# Designing a helical minibinder against ribosomal protein uL24

The large ribosomal subunit protein uL24 of Clostridium perfringens presents a chemically mixed surface. Flexible, positively charged lysines and arginines lie among small nonpolar patches and exposed backbone groups. A binder has to accommodate the charges, cover the nonpolar side chains and supply hydrogen bonds wherever it displaces water from polar atoms.

The target sequence is: MKVHVRKNDTVVVISGKDKGKTGEVLRVIPKTGKVVVKGVNLVKKHQKPNRQNMQGGIIEMEAAINSSKVMLFCEKCKKATRISHKLLEDGAKVRVCKKCGETF

The starting design is an 87-residue minibinder: SRLRRLIREYAKAVEEEVDEDDPDDLEVYRFMKRMQRTRYSLEELKEALVEFFEAGRKLHFSAEIMEPLDDLWDEVLERLRRERRRQ

Folding the sequences together gives this model.
Amino acid sequence: MKVHVRKNDTVVVISGKDKGKTGEVLRVIPKTGKVVVKGVNLVKKHQKPNRQNMQGGIIEMEAAINSSKVMLFCEKCKKATRISHKLLEDGAKVRVCKKCGETF
Amino acid sequence: SRLRRLIREYAKAVEEEVDEDDPDDLEVYRFMKRMQRTRYSLEELKEALVEFFEAGRKLHFSAEIMEPLDDLWDEVLERLRRERRRQ
């Protein structure tokens, strides 16, 4: 399954409980079409272990969300945008903001 | 056993999330498969789980992987406590 955003993209959530939040994509999961976005879809879990501190506690971490719930955030336009593609002189294909043409 | 079930659940979560095009993801997958086929002592398994936690933090694995890993960790610690009482 192909996902329209990449790791390190800034995205905005367009639906669901986190609608309106922006964040950086931490992971893309192509097999399920999901993404992990910093600060989005936080769930509580027990503290992770280490050799010096094995005490448990509740921490928050991101659960994956369906990539259909996010759009790429264009810093130049300051809003969510759809992606277009542009072919460079060397034949490489790049993503661009559909509204302003800025590359991602 | 419960331990075997928890190992299978962790392995399934890793398998669903791994990006085959990312060599770091693939390395974690291969290490997990080695853990499944190798008979580790409980202490060796504990050390392997520390490595999985470190990798998961570095690679930003989702809660869907990290929750089963935490459950597996708790089970390993419980079994180690039981072994120490019998000694």

All structures and binding effects described here are computed, not measured.

In the starting model, the end of binder helix 1, helix 2 and the loop after helix 3 gather around target Arg27. Helix 4 lies against target Lys45 and the stretch from target Met61 to Ala64, while helix 3 reaches a target loop at Arg51. Each design below is made from the best design so far and compared with it. Mutations always refer to the binder.

## The surroundings of target Arg27 and binder helix 3

The first design combines E17R, E64Q and D70E. Binder Glu17 forms a salt bridge with target Arg27 and touches target Ile29, binder Glu64 meets target Ala63 and Ala64, and binder Asp70 rests against target Lys45. If these mutations are made, the binder is predicted to bind far worse. No reliable complex emerges, and the design is dropped. An arginine facing target Arg27 could be repelled, but the mutations cannot be judged separately.

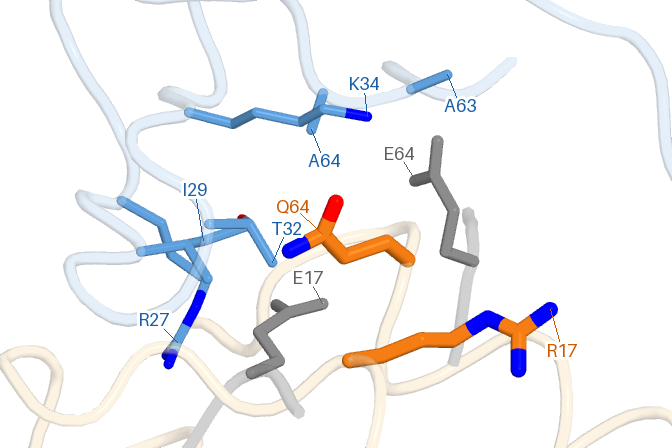
E64Q and E17R overlaid on the earlier design's pose, with old side chains in gray, new ones in orange and target residues, including Arg27, Ile29, Ala63 and Ala64, in blue. These views use one predicted model apiece and draw its polar contacts as dashes; only those that persist from model to model count as bonds in the text.

F53Y adds a hydroxyl to binder Phe53, a helix 3 residue with no lasting target contact. The change is predicted to be roughly neutral for binding and is not kept. The tyrosine finds no steady partner either, but the binder shifts, gaining contacts with target Pro30 and Lys7 while losing some packing against target Arg27. These effects may offset each other.

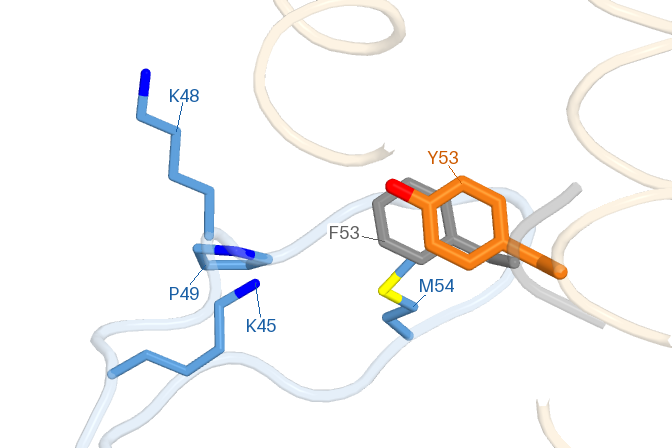
F53Y, shown with target Lys45, Lys48, Pro49 and Met54.

E17Y, E47K and H60W replace binder Glu17, binder Glu47, which pairs with target Arg51, and binder His60, a loop residue lying against target Leu26 and Arg27. This variant is expected to bind far worse and is discarded. Its placement on the target is uncertain. Removing acidic partners from target arginines is a plausible cost, as is the bulk of tryptophan.

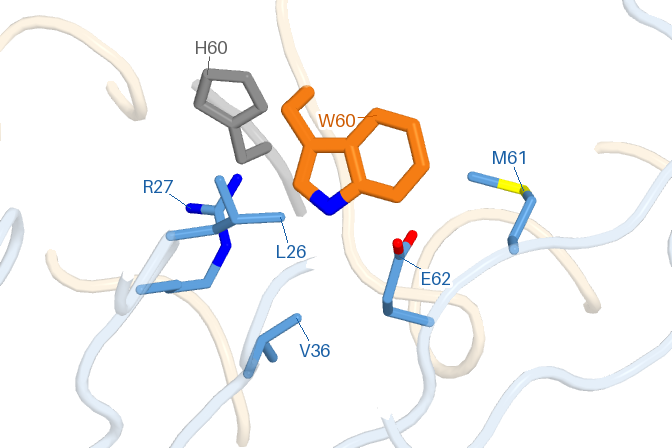
H60W, shown with target Leu26, Arg27, Val36, Met61 and Glu62.

E15K, E47R and H60N alter binder Glu47 and His60 again, along with Glu15 in helix 1, whose backbone hydrogen-bonds to target Lys31. With these mutations, predicted binding suffers greatly, and the starting design stays. No clear binding arrangement is found. Turning acids into bases probably suits this positive surface poorly, though the asparagine may also contribute.

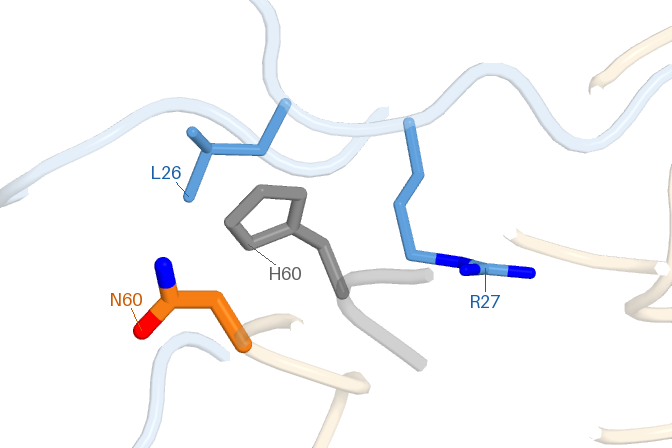
H60N, shown with target Leu26 and Arg27.

K58R exchanges one base for another in helix 3, where binder Lys58 has no consistent contact with the target. With this mutation, the binder is expected to bind about equally well, and lysine is retained. The arginine also stays clear of the target. A backbone hydrogen bond from binder Glu17 to target Arg27 disappears at little apparent cost.

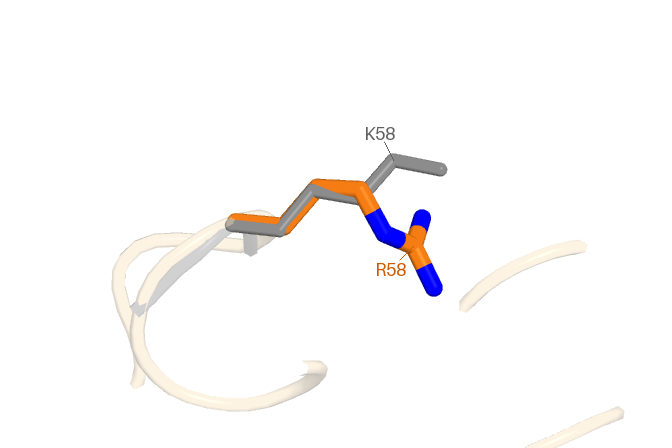
K58R, with no target residue near enough to be drawn.

## The target loop at Arg51 and Gln52

E20L, K46E and L77E come together. Binder Glu20, in a loop, forms a salt bridge with target Lys31, while binder Lys46 in helix 3 and Leu77 in helix 4 have no steady partners on the target. The combined change helps predicted binding, and all three mutations are carried forward.

Binder Leu20 gives up the salt bridge, but Glu46 forms one with target Arg51, which binder Glu77 also grazes. Elsewhere, binder Glu67 settles against target Met61, and binder His60 loses its contact with target Arg27. More negative charge near target Arg51 is a likely benefit, although no single mutation can be credited.

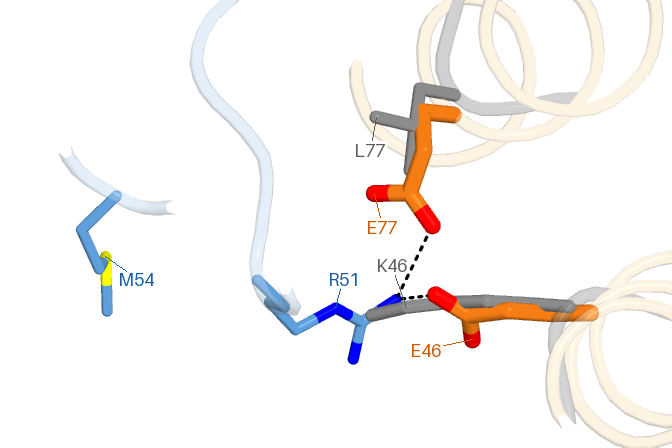
K46E and L77E, shown with target Arg51 and Met54.

V50F enlarges binder Val50, a helix 3 residue that only just reaches target Gln52. The V50F variant is predicted to bind better and becomes the best design so far. The ring lies against target Gln52, and binder Asp74 gains a salt bridge with target Lys45. Phenylalanine probably spans a gap that valine leaves open, offering a broad face to the glutamine.

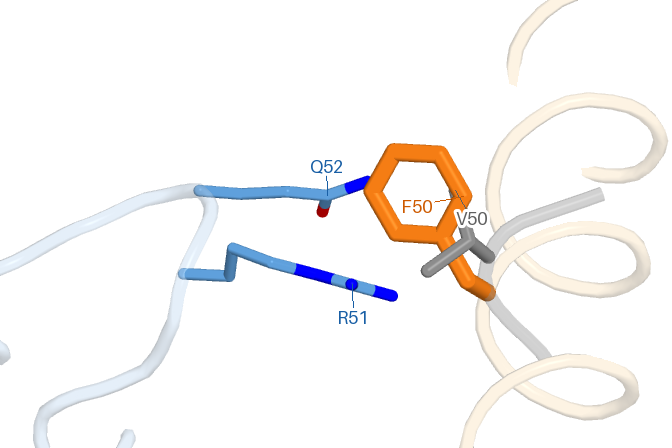
V50F, shown with target Arg51 and Gln52.

## The start of helix 4 and the end of helix 1

The next design carries L59A, A63I and E67D. The backbone of binder Leu59 hydrogen-bonds to target Arg27, and binder Glu67 touches target Met61. Binder Ala63 nestles against target Met61 and Ala63 while bonding backbone to backbone with target Glu62. Here computed binding suffers severely, and the mutations are dropped. The complex is too uncertain to assign contacts. A branched isoleucine might crowd the closely approaching backbones, but either of the shortened side chains could matter too.

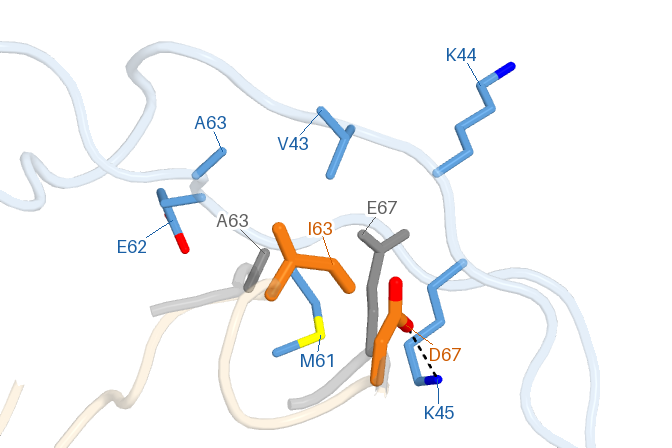
A63I and E67D, shown with target residues including Val43, Lys45, Met61, Glu62 and Ala63.

E16R, V18H and E64S span both regions. Binder Glu16 brushes target Lys31 and Thr32, and binder Val18 brushes target Arg27 and Lys31. Binder Glu64 lies on target Ala63 and hydrogen-bonds to the backbone of target Ala64. If these mutations are made, binding is expected to be far worse, so none is kept. The model gives no dependable placement. Added positive charge near target Lys31 and the short reach of serine are both possible causes.

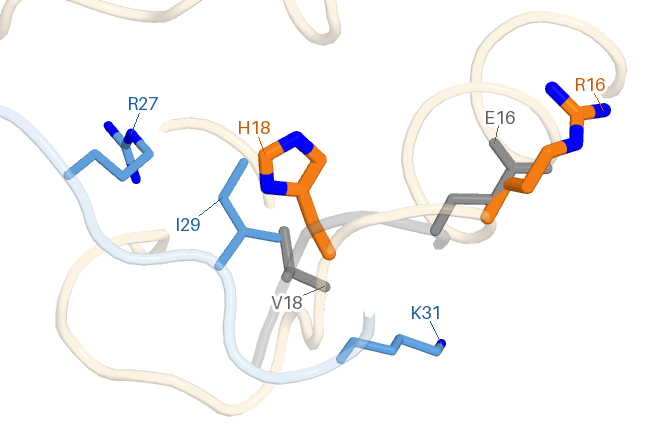
V18H and E16R, shown with target Arg27, Ile29 and Lys31.

E64Q alone turns binder Glu64, beside target Ala63 and Ala64, into an amide of similar size. The change badly hurts predicted binding and is not adopted. Glutamine keeps the hydrogen bond but no longer rests on target Ala63. Binder Met66 and Trp73 gain contacts, while binder Asp74 loses its salt bridge and binder Arg84 approaches the like charge of target Arg51. A charged carboxylate may be the stronger partner for the target backbone, which would also fit the earlier designs with glutamine or serine here.

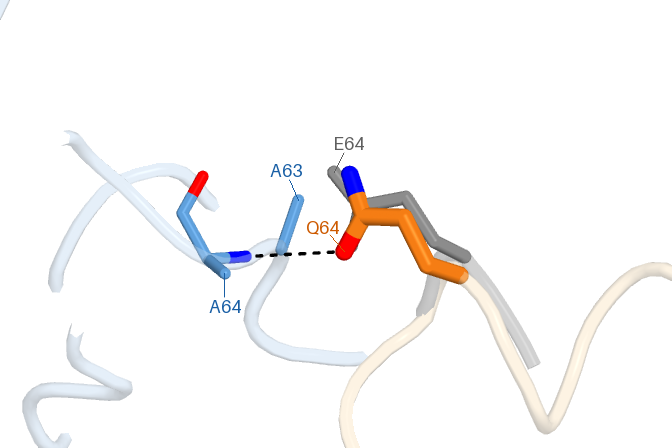
E64Q, shown with target Ala63 and Ala64.

V18P changes binder Val18, in the loop after helix 1, where it lightly touches target Arg27 and Lys31. The variant is modelled as binding far worse, and valine stays. No trustworthy complex is obtained. Since the valine contributes so little contact, the likelier cause is the backbone: proline restricts its angles and removes its amide hydrogen, possibly displacing the neighboring binder Glu17.

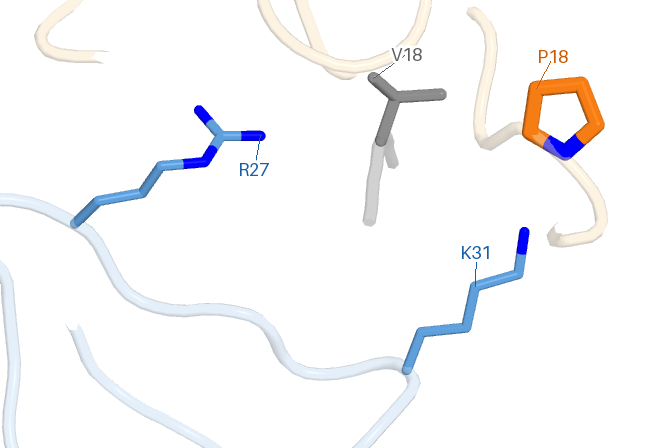
V18P overlaid on the earlier design's pose, with target Arg27 and Lys31.

## The target strands and the side chains facing them

R57S, A63F and D70Y alter helices 3 and 4. Binder Arg57 skims target Gln52, and binder Ala63 sits against target Met61 and Ala63. Binder Asp70 now has a salt bridge with target Lys45 and a hydrogen bond to target Gln47. With this set, predicted binding suffers heavily, and the design is set aside.

Binder Phe63 keeps the backbone bond and extends its contacts to target Val43 and Lys45. Binder Tyr70 trades the polar interactions for contact with target Ile59, binder Ser57 has no stable partner, and binder Glu67 leaves target Met61. The rings may disturb the seating of helix 4 even as they reach new neighbors, but their separate effects are unknown.

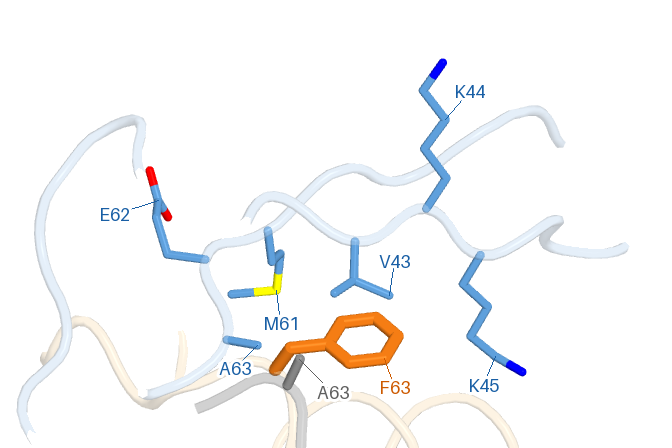
A63F, shown with target residues including Val43, Lys45, Met61, Glu62 and Ala63.

F53Y returns in a background where binder Phe53 lightly touches target Gln52. If it is made now, the binder is predicted to bind worse, so phenylalanine remains. The tyrosine hydrogen-bonds to target Gln47 and leans on target Gln52, and binder Met66 meets target Met61, but the salt bridge from binder Asp74 is lost. The hydroxyl, harmless when away from the target, may now cost more to strip of water than its bond repays.

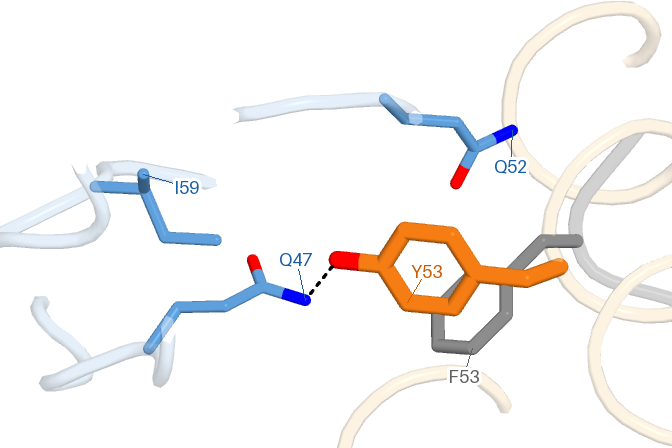
F53Y, shown with target Gln47, Gln52 and Ile59.

E17D shortens binder Glu17, which lies along target Arg27 and Ile29 and pairs with the arginine's charge. The change sharply hurts computed binding and is rejected. Aspartate preserves the salt bridge and the contact with target Ile29, but not the packing along target Arg27. Binder Asp19 and Met66 gain contacts while binder Glu67 and Asp74 lose theirs. Perhaps the shorter acid reaches its partner only by pulling the binder out of position.

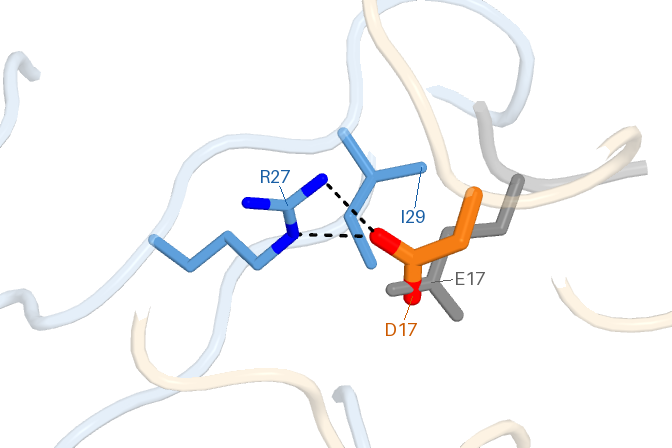
E17D, shown with target Arg27 and Ile29.

E17D next appears with F53Q and R57M, which replace binder Phe53 and Arg57, both in marginal contact with target Gln52. This variant is predicted to bind far worse and is not carried forward. It has no well-defined position on the target. The aspartate alone could account for the decline, so little can be inferred about the other mutations.

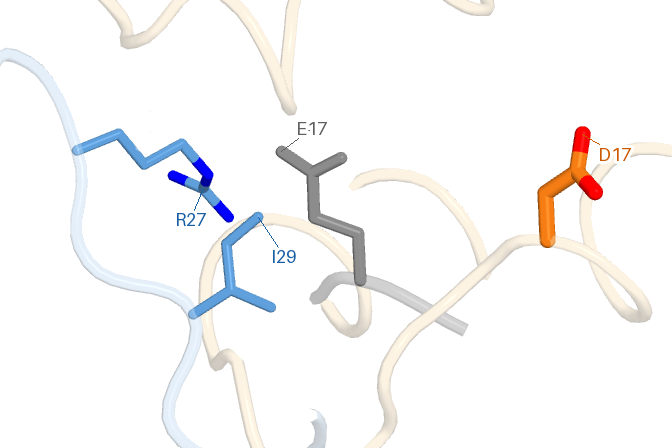
E17D overlaid on the earlier design's pose, with target Arg27 and Ile29.

H60Y puts a larger ring in place of binder His60, which rests on target Leu26. Modelled binding suffers, and histidine is kept. Tyrosine still covers target Leu26, and binder Glu17, Met66 and Trp73 gain interactions, while binder Asp74 loses its salt bridge. These contacts do not clearly explain the result.

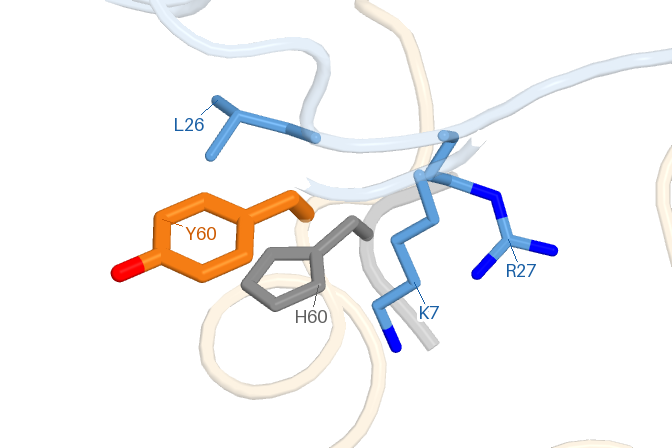
H60Y, shown with target Lys7, Leu26 and Arg27.

E54F, F61I and E64Q change binder Glu54, at the fringe of target Gln52, binder Phe61, a loop residue against target Arg27, and binder Glu64, at the target backbone. If all three are made, the binder is expected to bind far worse, and they are dropped. No convincing complex results. E64Q is already damaging alone, so the value of the aromatic ring at binder position 61 remains unresolved.

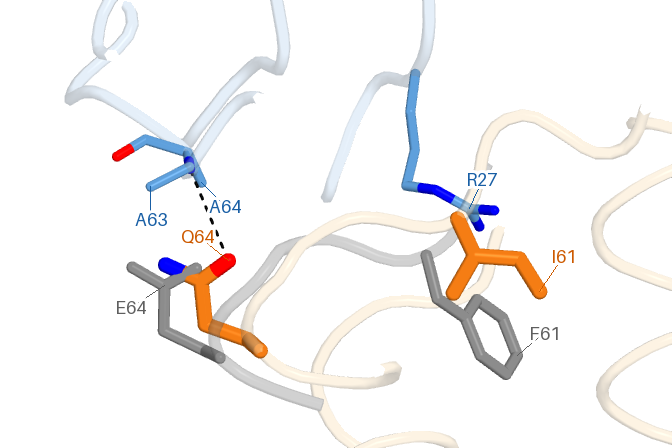
E64Q and F61I, shown with target Arg27, Ala63 and Ala64.

D70M replaces binder Asp70, the helix 4 partner of target Lys45 and Gln47, with a flexible nonpolar side chain. The change helps predicted binding and gives a new best design so far.

Methionine lies across target Lys45, Gln47 and Ile59. Binder Arg57 gains a hydrogen bond to the backbone of target Glu60, and binder Trp73 and Glu77 meet target Gln52 and Asn50, respectively. Binder Glu67 leaves target Met61, and the salt bridge from binder Asp74 is lost, so that loss need not be harmful. Lysine and glutamine have hydrocarbon stems, which here probably form a nonpolar patch with the isoleucine. Methionine may fit it better than an acid or a rigid tyrosine.

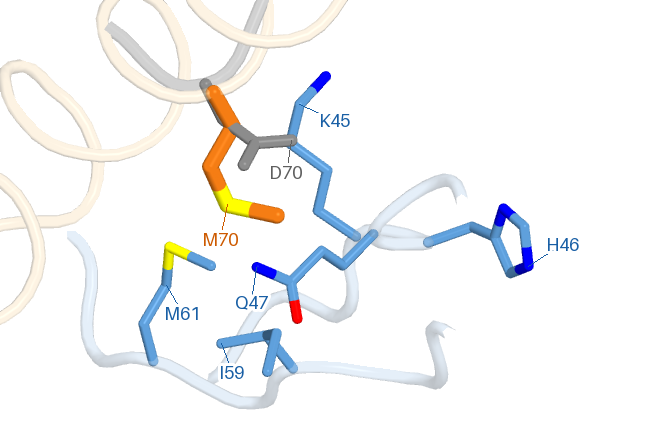
D70M, shown with target Lys45, His46, Gln47, Ile59 and Met61.

## The loop after helix 1

V18I adds a carbon to binder Val18, at the edge of target Arg27 and Lys31. The variant is predicted to bind about as well and is not adopted. Isoleucine only grazes target Arg27. Binder Phe53 gains contact with target Ile59, while binder Arg81 loses a hydrogen bond to the backbone of target Pro49. A similar branched side chain probably preserves the loop's shape in a way that proline does not.

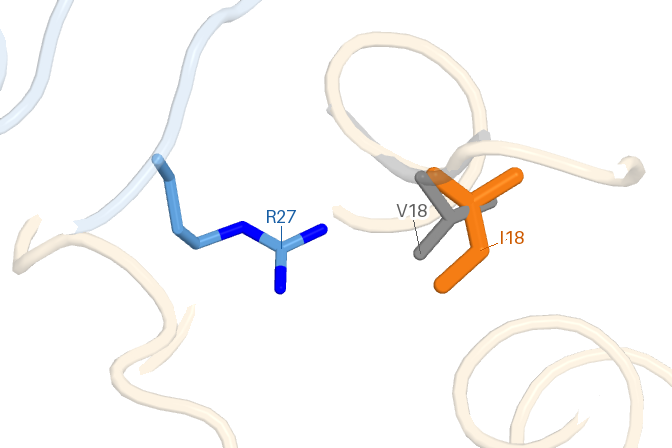
V18I, shown with target Arg27.

## The interface as a whole

The best design overall carries E20L, K46E, V50F, D70M and L77E. It is predicted to bind far better than the starting design, and its interface is modelled with confidence.

Its sequence is: SRLRRLIREYAKAVEEEVDLDDPDDLEVYRFMKRMQRTRYSLEELEEALFEFFEAGRKLHFSAEIMEPLMDLWDEVEERLRRERRRQ

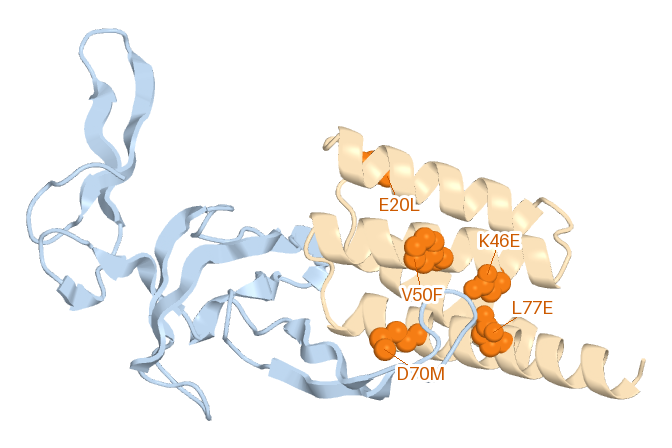
The whole final complex, with the target in pale blue, the binder in pale orange and side chains that differ from the start as orange spheres.

Around target Arg27, the modelled interface rests on binder Glu17, Asp25, Phe61 and the backbone of Leu59, with binder His60 on target Leu26. The predictions favor the full length of glutamate at position 17 and histidine over tyrosine at 60. Along target Met61 to Ala64, they favor glutamate at binder position 64 and probably a small residue at 63, though larger ones appear only in combinations.

Elsewhere, the predictions favor nonpolar side chains with suitable reach: phenylalanine at binder position 50 against target Gln52, and methionine at 70 across target Lys45, Gln47 and Ile59. Acids at binder positions 46 and 77 are favored only as a set with Leu20, and the Glu46 salt bridge is not among the final contacts.

The predictions argue against proline at binder position 18, tyrosine at 53 once it meets the target and, on the evidence of combined mutations, replacing interface acids with bases. They favor keeping the glutamates at binder positions 17 and 64 intact while covering the target's nearby hydrocarbon surfaces, including the stems of its polar side chains.